Biochemist: The target is a cyclin-like domain-containing protein from Bilateria. Its largely helical site mixes aromatic and aliphatic side chains with charges of both signs. How does a nanobody cover the greasy parts without leaving charges buried and unpaired?

Target sequence: MEKKKPKLSWPCWYYDKADLKKTPSLADGVPAETEARYRREGPRFIFDMGTRLGLHHDTIATAIVFFHRFYMFHSFKLFPRHITATCCLFLAGKVEETPKKCKDLIKVARG

Starting nanobody sequence: DVQLQASGGGSVQAGGSLRLSCVASQNLLDLFIMGWYRQVPGSQRERVALIYDDMSFYAGSVEGRFTISRDNAKNSIYLQMNNLKPEDSAVYYCRASLLGRYWGQGTQVTVSS

In silico complex, binder last:
């Protein structure tokens, strides 16, 4: 039985535990414990901000996927987690056709 | 595919309590935004509660009376519904969203005055 299912394992979600040991953040000297914390905090920020903005459940979920994928290719040291999270929500809104103005997203992220 | 099985509906008098359960077929509940929705005939489904990690969100009409919770070991979420009112009568659906949109079968909740 395959452990991977296509609907749950599309490219940005295929990463396993071994991939998390070879991230750009680790290469930049971010401690593993710090990266794990950031990977938990980002999605929580996205959920909180997305619900405050009244965004669709699906838009929030897509933004969380974008956040995880981004940090498989980029370092938390170079890209602050809250700014990336806000951008992920904006991009998810364009994809799910529930757009919000950048000003509105920045205002919620600061509050 | 994630399959969701909702249960725990039934009939209760106003002021009573019910606990809904939703069991997922996949051990990935901590990765999903999970939630409960409800629908009365002739209306669109409305969001009742969402949960992600240890965070939750509630519709204003149920806040303080309903509690959503998650048990990752049992691949389940729950909705504890206290102080039920006739306007809470509906078919309740659980939902999961991450890479797709997954609905469970509905479970009927009927609150009599």
């Amino acid at each position: 039985m395959e452990k991977k299912k296509p609907k749950l394992s599309w490219p940005c979600w295929y990463y396993d535990k071994a991939d998390l040991k070879k991230t750009p953040s680790l290469a930049d000297g971010v401690p593993a414990e710090t990266e794990a914390r950031y990977r938990r905090e980002g999605p929580r920020f996205i959920f909180d901000m997305g619900t405050r903005l009244g965004l669709h459940h699906d838009t929030i979920a897509t933004a969380i996927v974008f956040f995880h994928r981004f940090y498989m290719f980029h370092s938390f040291k170079l890209f602050p987690r809250h700014i990336t999270a806000t951008c992920c929500l904006f991009l998810a809104g364009k994809v799910e056709e529930t757009p919000k103005k950048c000003k509105d997203l920045i205002k919620v992220a600061r509050g | 595919d994630v399959q969701l099985q909702a249960s725990g509906g039934g009939s209760v008098q106003a002021g009573g309590s019910l606990r809904l359960s939703c069991v997922a077929s996949q051990n990935l509940l901590d990765l999903f935004i999970m939630g409960w929705y409800r629908q009365v005939p002739g209306s669109q489904r409305e969001r009742v509660a969402l949960i992600y990690d240890d965070m939750s969100f509630y519709a204003g009409s149920v806040e303080g009376r309903f509690t959503i919770s998650r048990d990752n070991a049992k691949n389940s979420i729950y909705l504890q519904m206290n102080n039920l009112k006739p306007e809470d009568s509906a078919v309740y659906y659980c939902r999961a969203s991450l890479l797709g949109r997954y609905w469970g079968q509905g479970t009927q909740v009927t609150v009599s005055s």

Structural biologist: We can compare edits to the nanobody, each against the best design so far, our baseline. Every structure and outcome here is computed, not measured. Numbering runs sequentially along each chain, without an antibody scheme.

Biochemist: The binder's Met55, in CDR2, lies against the target's Arg44 and Phe47. Should we expect M55I to improve binding?

Structural biologist: No, expect a decline, so the baseline stands. No reliable pose emerges. Flexible methionine may fit between those side chains in a way that branched isoleucine cannot.

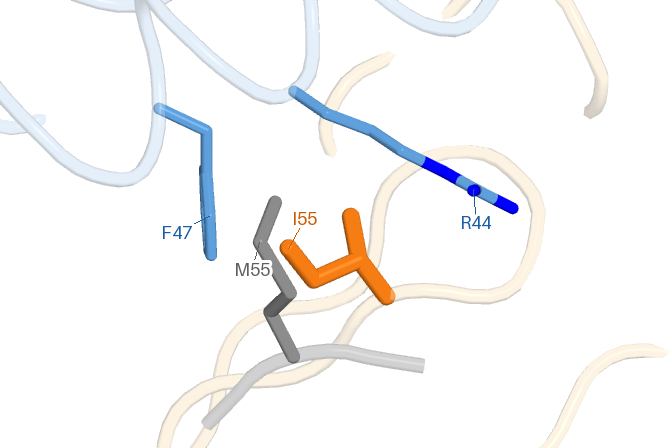
M55I beside the target's Arg44 and Phe47, with the old side chain gray, the new one orange and target residues blue. Only one of the repeated predictions is pictured each time, with dashes for its possible hydrogen bonds; the text follows the consensus of the predictions, so the two can differ.

Biochemist: Ser56 in CDR2 grazes the target's Phe47, and Leu98 in CDR3 rests on its Trp13 and Val65. Is binding gained or reduced with S56T and L98A?

Structural biologist: Gained, by a large predicted margin, and both enter the baseline. Thr56 still grazes Phe47, while Ala98 brushes the target's Trp13, Tyr14, Ala61 and Val65. The binder's Arg101 gains hydrogen bonds to the target's Thr62 and Asp58 backbone. Less bulk may let CDR3 settle, though this pair cannot apportion credit.

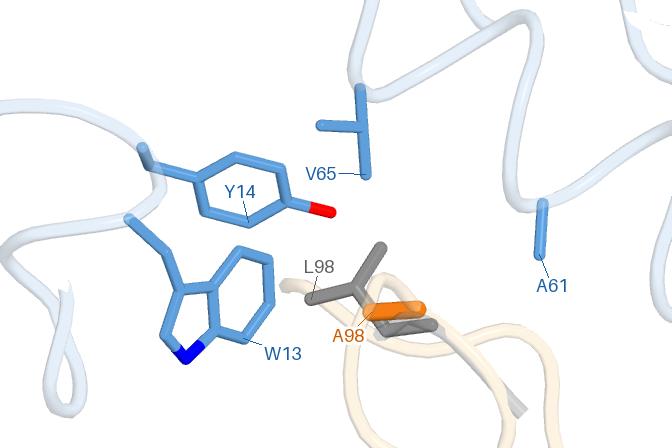
L98A with the target's Trp13, Tyr14, Ala61 and Val65.

Biochemist: Ile33 in CDR1 contacts the target's Phe47, His57, Ile60, Ala61 and Ile64, and its backbone hydrogen-bonds to His57. What's the verdict on I33V?

Structural biologist: Favourable: predicted binding improves, and we keep it. Valine gives up Ile60 and Ile64 but retains the rest. The binder's Phe57 now reaches the target's Phe47, while its Arg101 loses the bond to the Asp58 backbone. Perhaps a shorter side chain seats more comfortably.

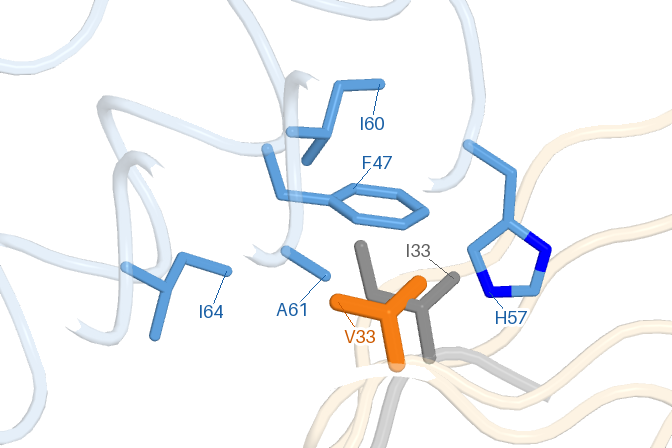
I33V among the target's Phe47, His57, Ile60, Ala61 and Ile64.

Biochemist: Tyr52 in CDR2 covers the target's Pro43, Phe47 and Ile64; Leu99 in CDR3 meets its Val65. Good or bad for binding: Y52D with L99Y?

Structural biologist: Bad, with a large predicted drop and no dependable pose, so neither stays. A carboxylate suits that nonpolar patch poorly, and tyrosine might crowd CDR3. Either could be responsible.

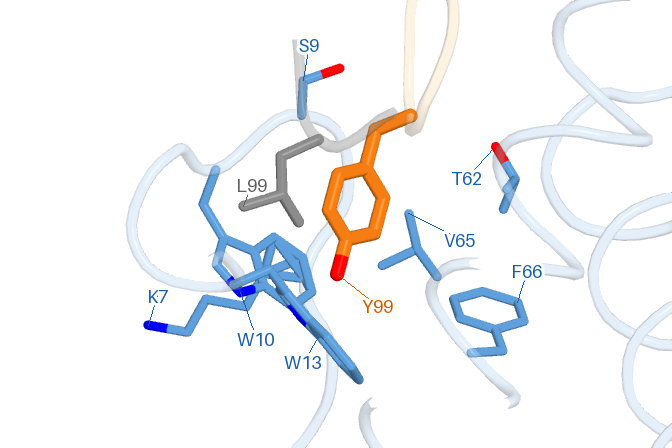
L99Y, laid onto the earlier design's pose, near the target's Trp10, Trp13, Val65 and Phe66.

Biochemist: Classify Y52V alone, replacing that same ring on the target's Pro43, Phe47 and Ile64, as affinity-enhancing, affinity-reducing or neutral.

Structural biologist: Strongly affinity-reducing in the prediction, and we keep tyrosine. The binder cannot be placed with confidence. Valine is nonpolar, so greasiness alone seems insufficient; the ring's reach and broad face probably matter.

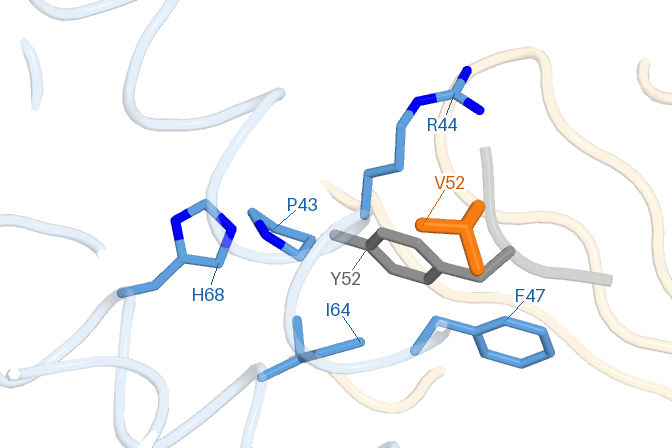
Y52V with the target's Pro43, Phe47 and Ile64.

Biochemist: The binder's Phe57, in CDR2, leans on the target's Phe47 and Thr51. With F57L, should we expect improvement?

Structural biologist: No, expect no meaningful change; the baseline stays. Leucine keeps Thr51 but leaves Phe47, and the binder's framework Tyr37 loses its packing against the target's His57. This ring appears dispensable.

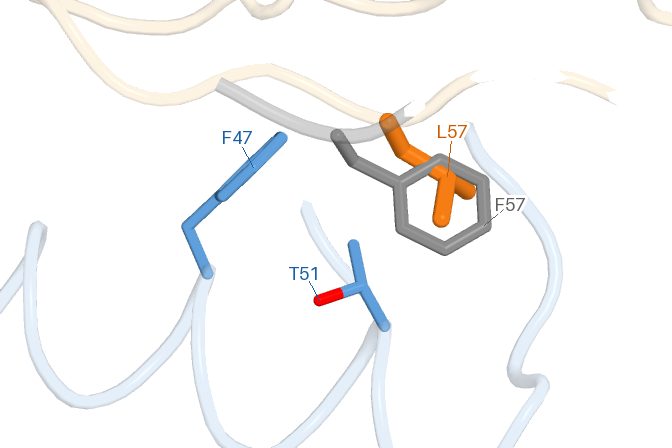
F57L beside the target's Phe47 and Thr51.

Biochemist: The binder's Thr56 skims the target's Phe47, and its Ala98 skims Ala61 and Val65. Is binding gained or reduced with T56D and A98P?

Structural biologist: Sharply reduced in the model, so both are dropped. Asp56 still skims Phe47, and Pro98 presses on the target's Trp10, Trp13, Ala61 and Val65. However, the binder's Leu99 leaves Val65, and its Arg101 loses packing on the target's Asp58 and the bond to Thr62. Proline may distort CDR3, though the added charge could also contribute.

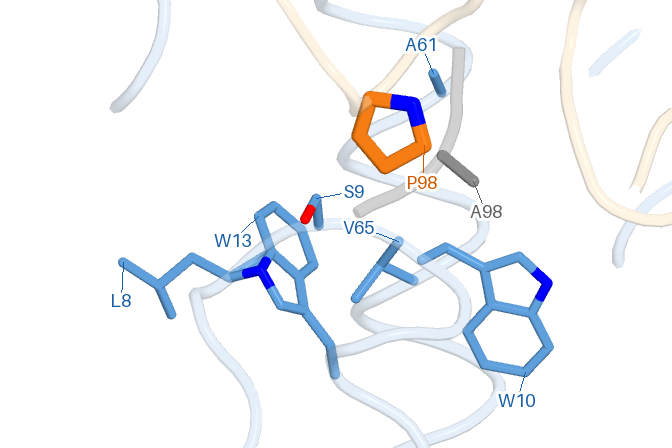
A98P with the target's Trp10, Trp13, Ala61 and Val65.

Biochemist: Arg95 in CDR3 lies on the target's His57 and forms a salt bridge with its Asp58. What's the verdict on R95N plus Y52A, at the ring covering Pro43, Phe47 and Ile64?

Structural biologist: Unfavourable, with much weaker predicted binding and no trustworthy pose. Neither is kept. Asparagine cannot form a salt bridge, but losing the tyrosine could explain the result by itself, so Arg95's importance remains uncertain.

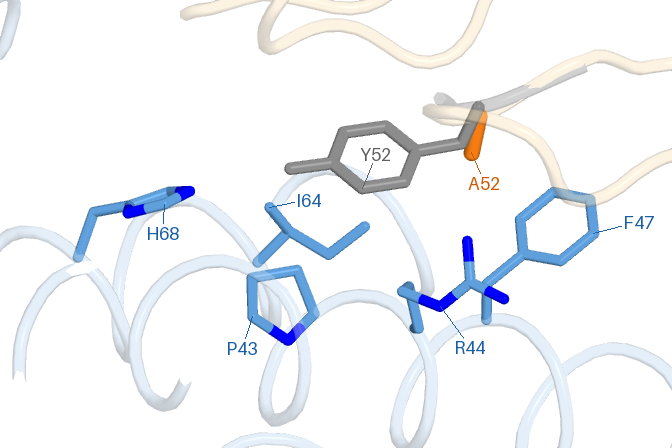
Y52A, laid onto the earlier design's pose, near the target's Pro43, Phe47 and Ile64.

Biochemist: Asp30 in CDR1 has no steady target contact, while the binder's Phe57 meets the target's Phe47 and Thr51. Good or bad: D30P with F57S?

Structural biologist: Good, the prediction says, and both join the baseline. Pro30 has no steady contact either, Ser57 keeps both partners, and the binder's Leu99 gains the target's Arg69. Proline might stiffen CDR1, or serine relieve crowding; the contacts don't settle it.

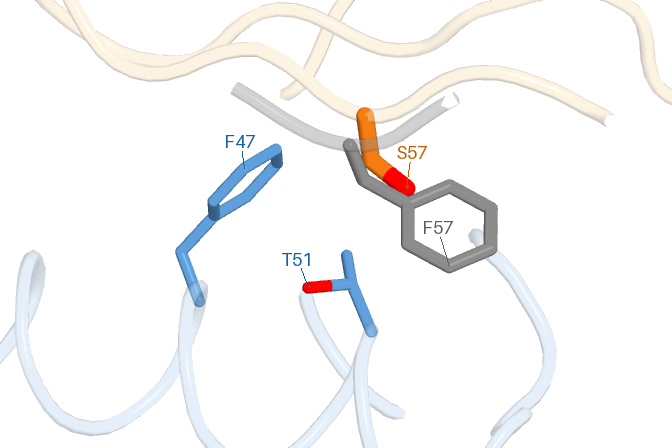
F57S beside the target's Phe47 and Thr51.

Biochemist: Asp53 in CDR2 forms a salt bridge with the target's Arg44. How would you classify D53E?

Structural biologist: Predicted neutral, so aspartate stays. Glutamate preserves the bridge, although the binder's Leu99 loses the target's Arg69. A flexible arginine can presumably meet either length of acid.

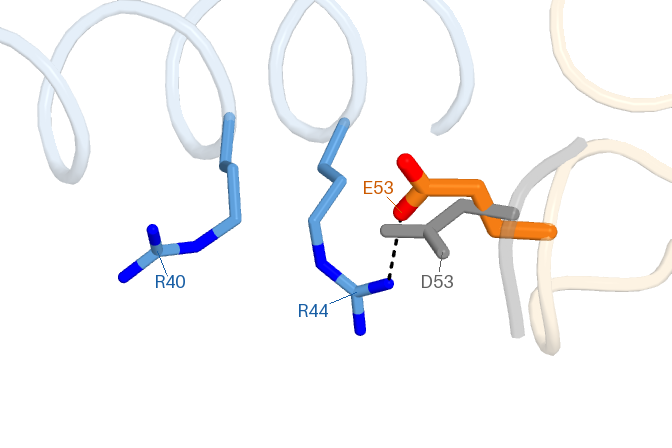
D53E with the target's Arg40 and Arg44.

Biochemist: Phe32 in CDR1 rests on the target's Trp13. If we combine F32Y with D53E, at the bridge to Arg44, should the binder improve?

Structural biologist: No, expect essentially the same binding, leaving the baseline as it is. Tyr32 slips off Trp13 and just brushes the target's Ser9. Glu53 holds the bridge, and Leu99 again loses the target's Arg69. The contact between the rings seems to contribute little.

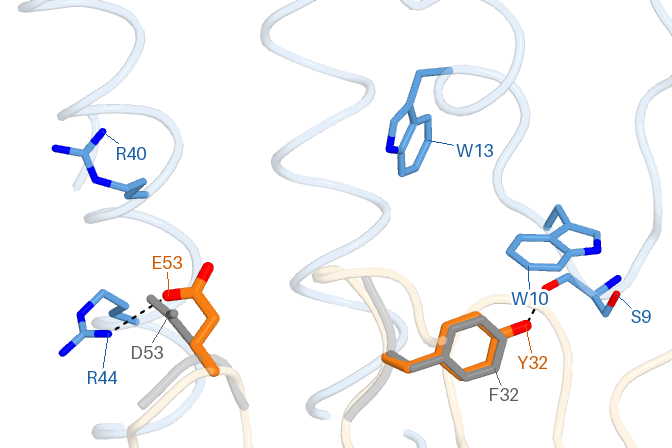
F32Y and D53E with the target's Ser9, Trp13, Arg40 and Arg44.

Biochemist: In CDR1, Leu31 touches the target's Trp13 and His68. Val33 sits against its Phe47, His57 and Ala61, with a backbone bond to His57. Is binding gained or reduced with L31I and V33K?

Structural biologist: Greatly reduced, as predicted, with no convincing pose; we keep neither. A long, charged lysine in that snug, mostly nonpolar spot is the likelier cause, but Ile31 is untested alone.

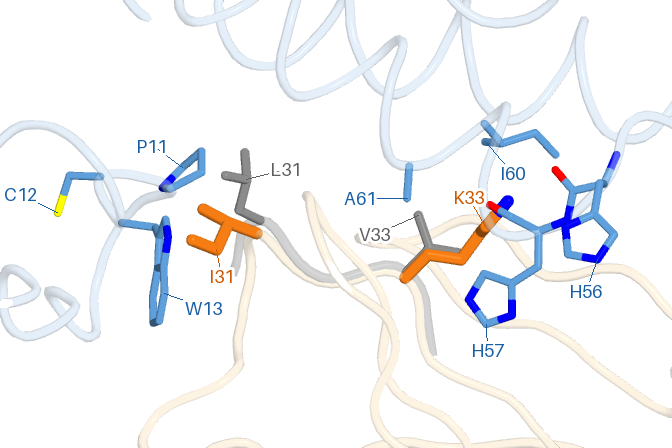
V33K and L31I, laid onto the earlier design's pose, near the target's Trp13, His57, Ile60 and Ala61.

Biochemist: Ala98 in CDR3 lightly touches the target's Ala61 and Val65. What's the verdict on A98L?

Structural biologist: Unfavourable, with far weaker modelled binding, so alanine stays. Leucine regains the target's Trp13 and Val65, but the binder's Leu31, Tyr37 and Leu99 lose packing on the target's His68, His57 and Arg69, respectively. Bulk here probably props the surfaces apart, which suggests L98A drove much of the earlier gain.

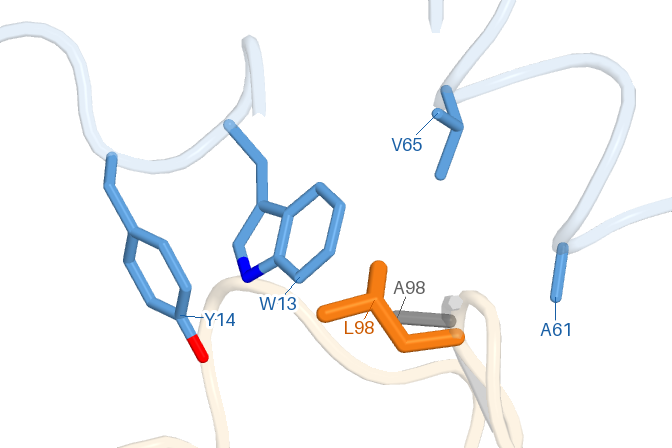
A98L with the target's Trp13, Tyr14, Ala61 and Val65.

Biochemist: Leu29 in CDR1 makes no lasting target contact. Good or bad: L29S together with D53E, at the bridge to the target's Arg44?

Structural biologist: Neither, by prediction, and the baseline holds. Ser29 grazes the target's Tyr14, the bridge persists, and Leu99 loses the target's Arg69. Position 29 looks peripheral.

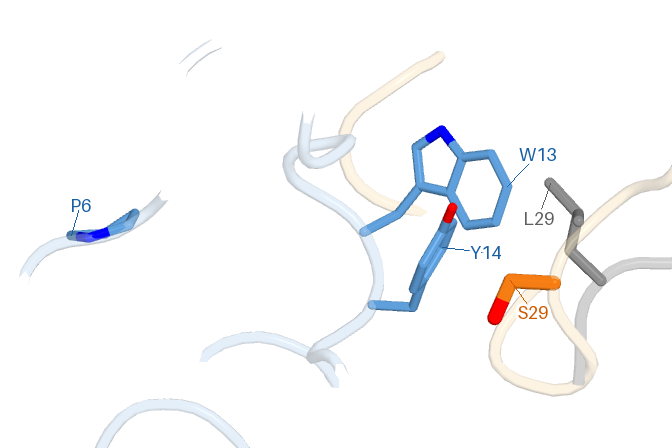
L29S near the target's Pro6, Trp13 and Tyr14.

Biochemist: Classify F32Y alone, at the CDR1 ring resting on the target's Trp13.

Structural biologist: Neutral in the model, so phenylalanine stays. Tyr32 has no consistent target contact, and Leu99 loses the target's Arg69. Neither contact appears essential.

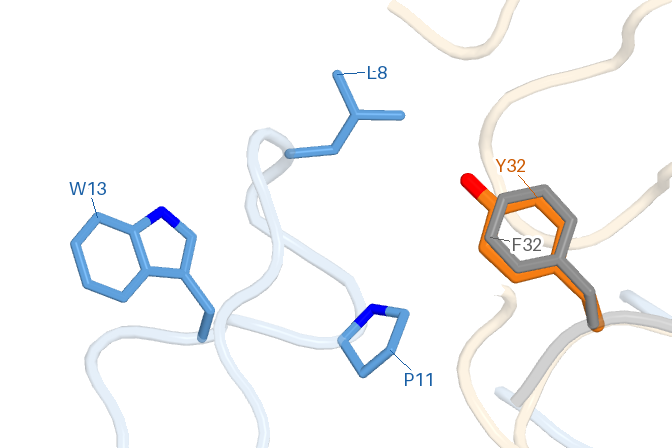
F32Y near the target's Leu8, Pro11 and Trp13.

Biochemist: The binder's Leu29 lacks a steady partner, while its Val33 meets the target's Phe47, His57 and Ala61. Should we expect improvement from L29A with V33I?

Structural biologist: No, expect a decline; both are set aside. Ala29 also lacks a partner. Ile33 keeps the backbone bond to His57 and regains the target's Ile60 and Ile64, and the binder's Arg101 recovers its bond to the Asp58 backbone. Since I33V helped alone, isoleucine is the likelier cause, despite the added contacts.

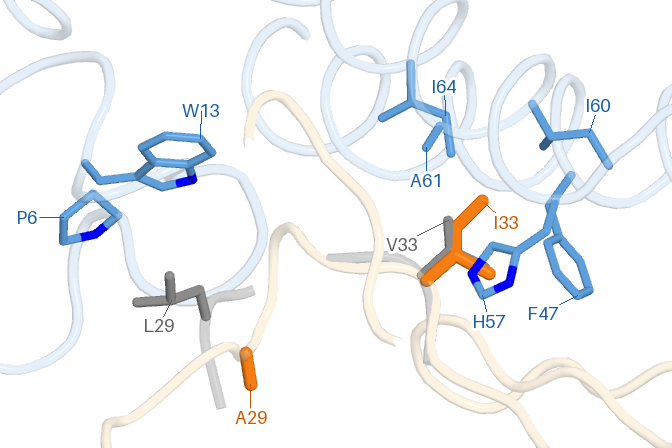
V33I and L29A with the target's Trp13, Phe47, His57, Ile60, Ala61 and Ile64.

Biochemist: Which design comes out best overall?

Structural biologist: The one carrying D30P, I33V, S56T, F57S and L98A. It has a confidently modelled interface and is predicted to bind far better than the start.

Final sequence: DVQLQASGGGSVQAGGSLRLSCVASQNLLPLFVMGWYRQVPGSQRERVALIYDDMTSYAGSVEGRFTISRDNAKNSIYLQMNNLKPEDSAVYYCRASALGRYWGQGTQVTVSS

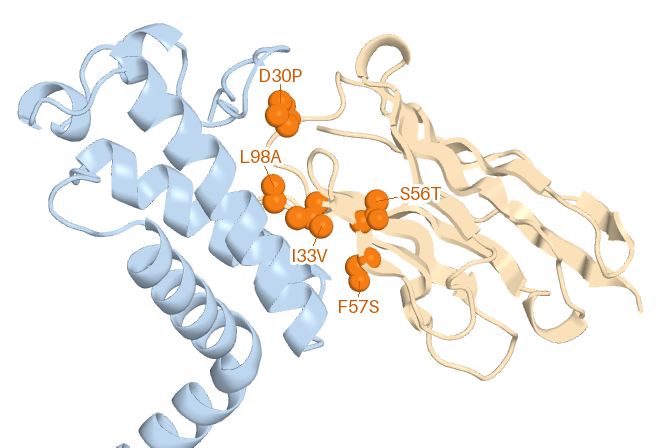
The final complex, with the target pale blue, the binder pale orange and side chains that differ from the start as orange spheres.

Biochemist: So what does this target want from a binder?

Structural biologist: The predictions favour broad cover around the target's Phe47: an aromatic ring at binder position 52, flexible methionine at 55 and compact valine at 33. They also favour a small residue at 98, apparently letting Leu99 and the rest of CDR3 settle.

Complementary charges accompany that core. The binder's acids at 53 and 54 face the target's Arg44, its Arg95 and Arg101 pair with Asp58, and Arg101 also reaches Glu96. Binder Tyr37 and the Val33 backbone hydrogen-bond to the target's His57. No variant isolates what those bonds are worth.

Binder positions 29, 32 and 57 tolerate the substitutions tried, and 53 accepts either acid. The predictions argue against shrinking Tyr52, branching at 55 or adding bulk at 33 or 98, and, less conclusively, against lysine at 33 or proline at 98. Here, a side chain that touches more of the target often fits less well.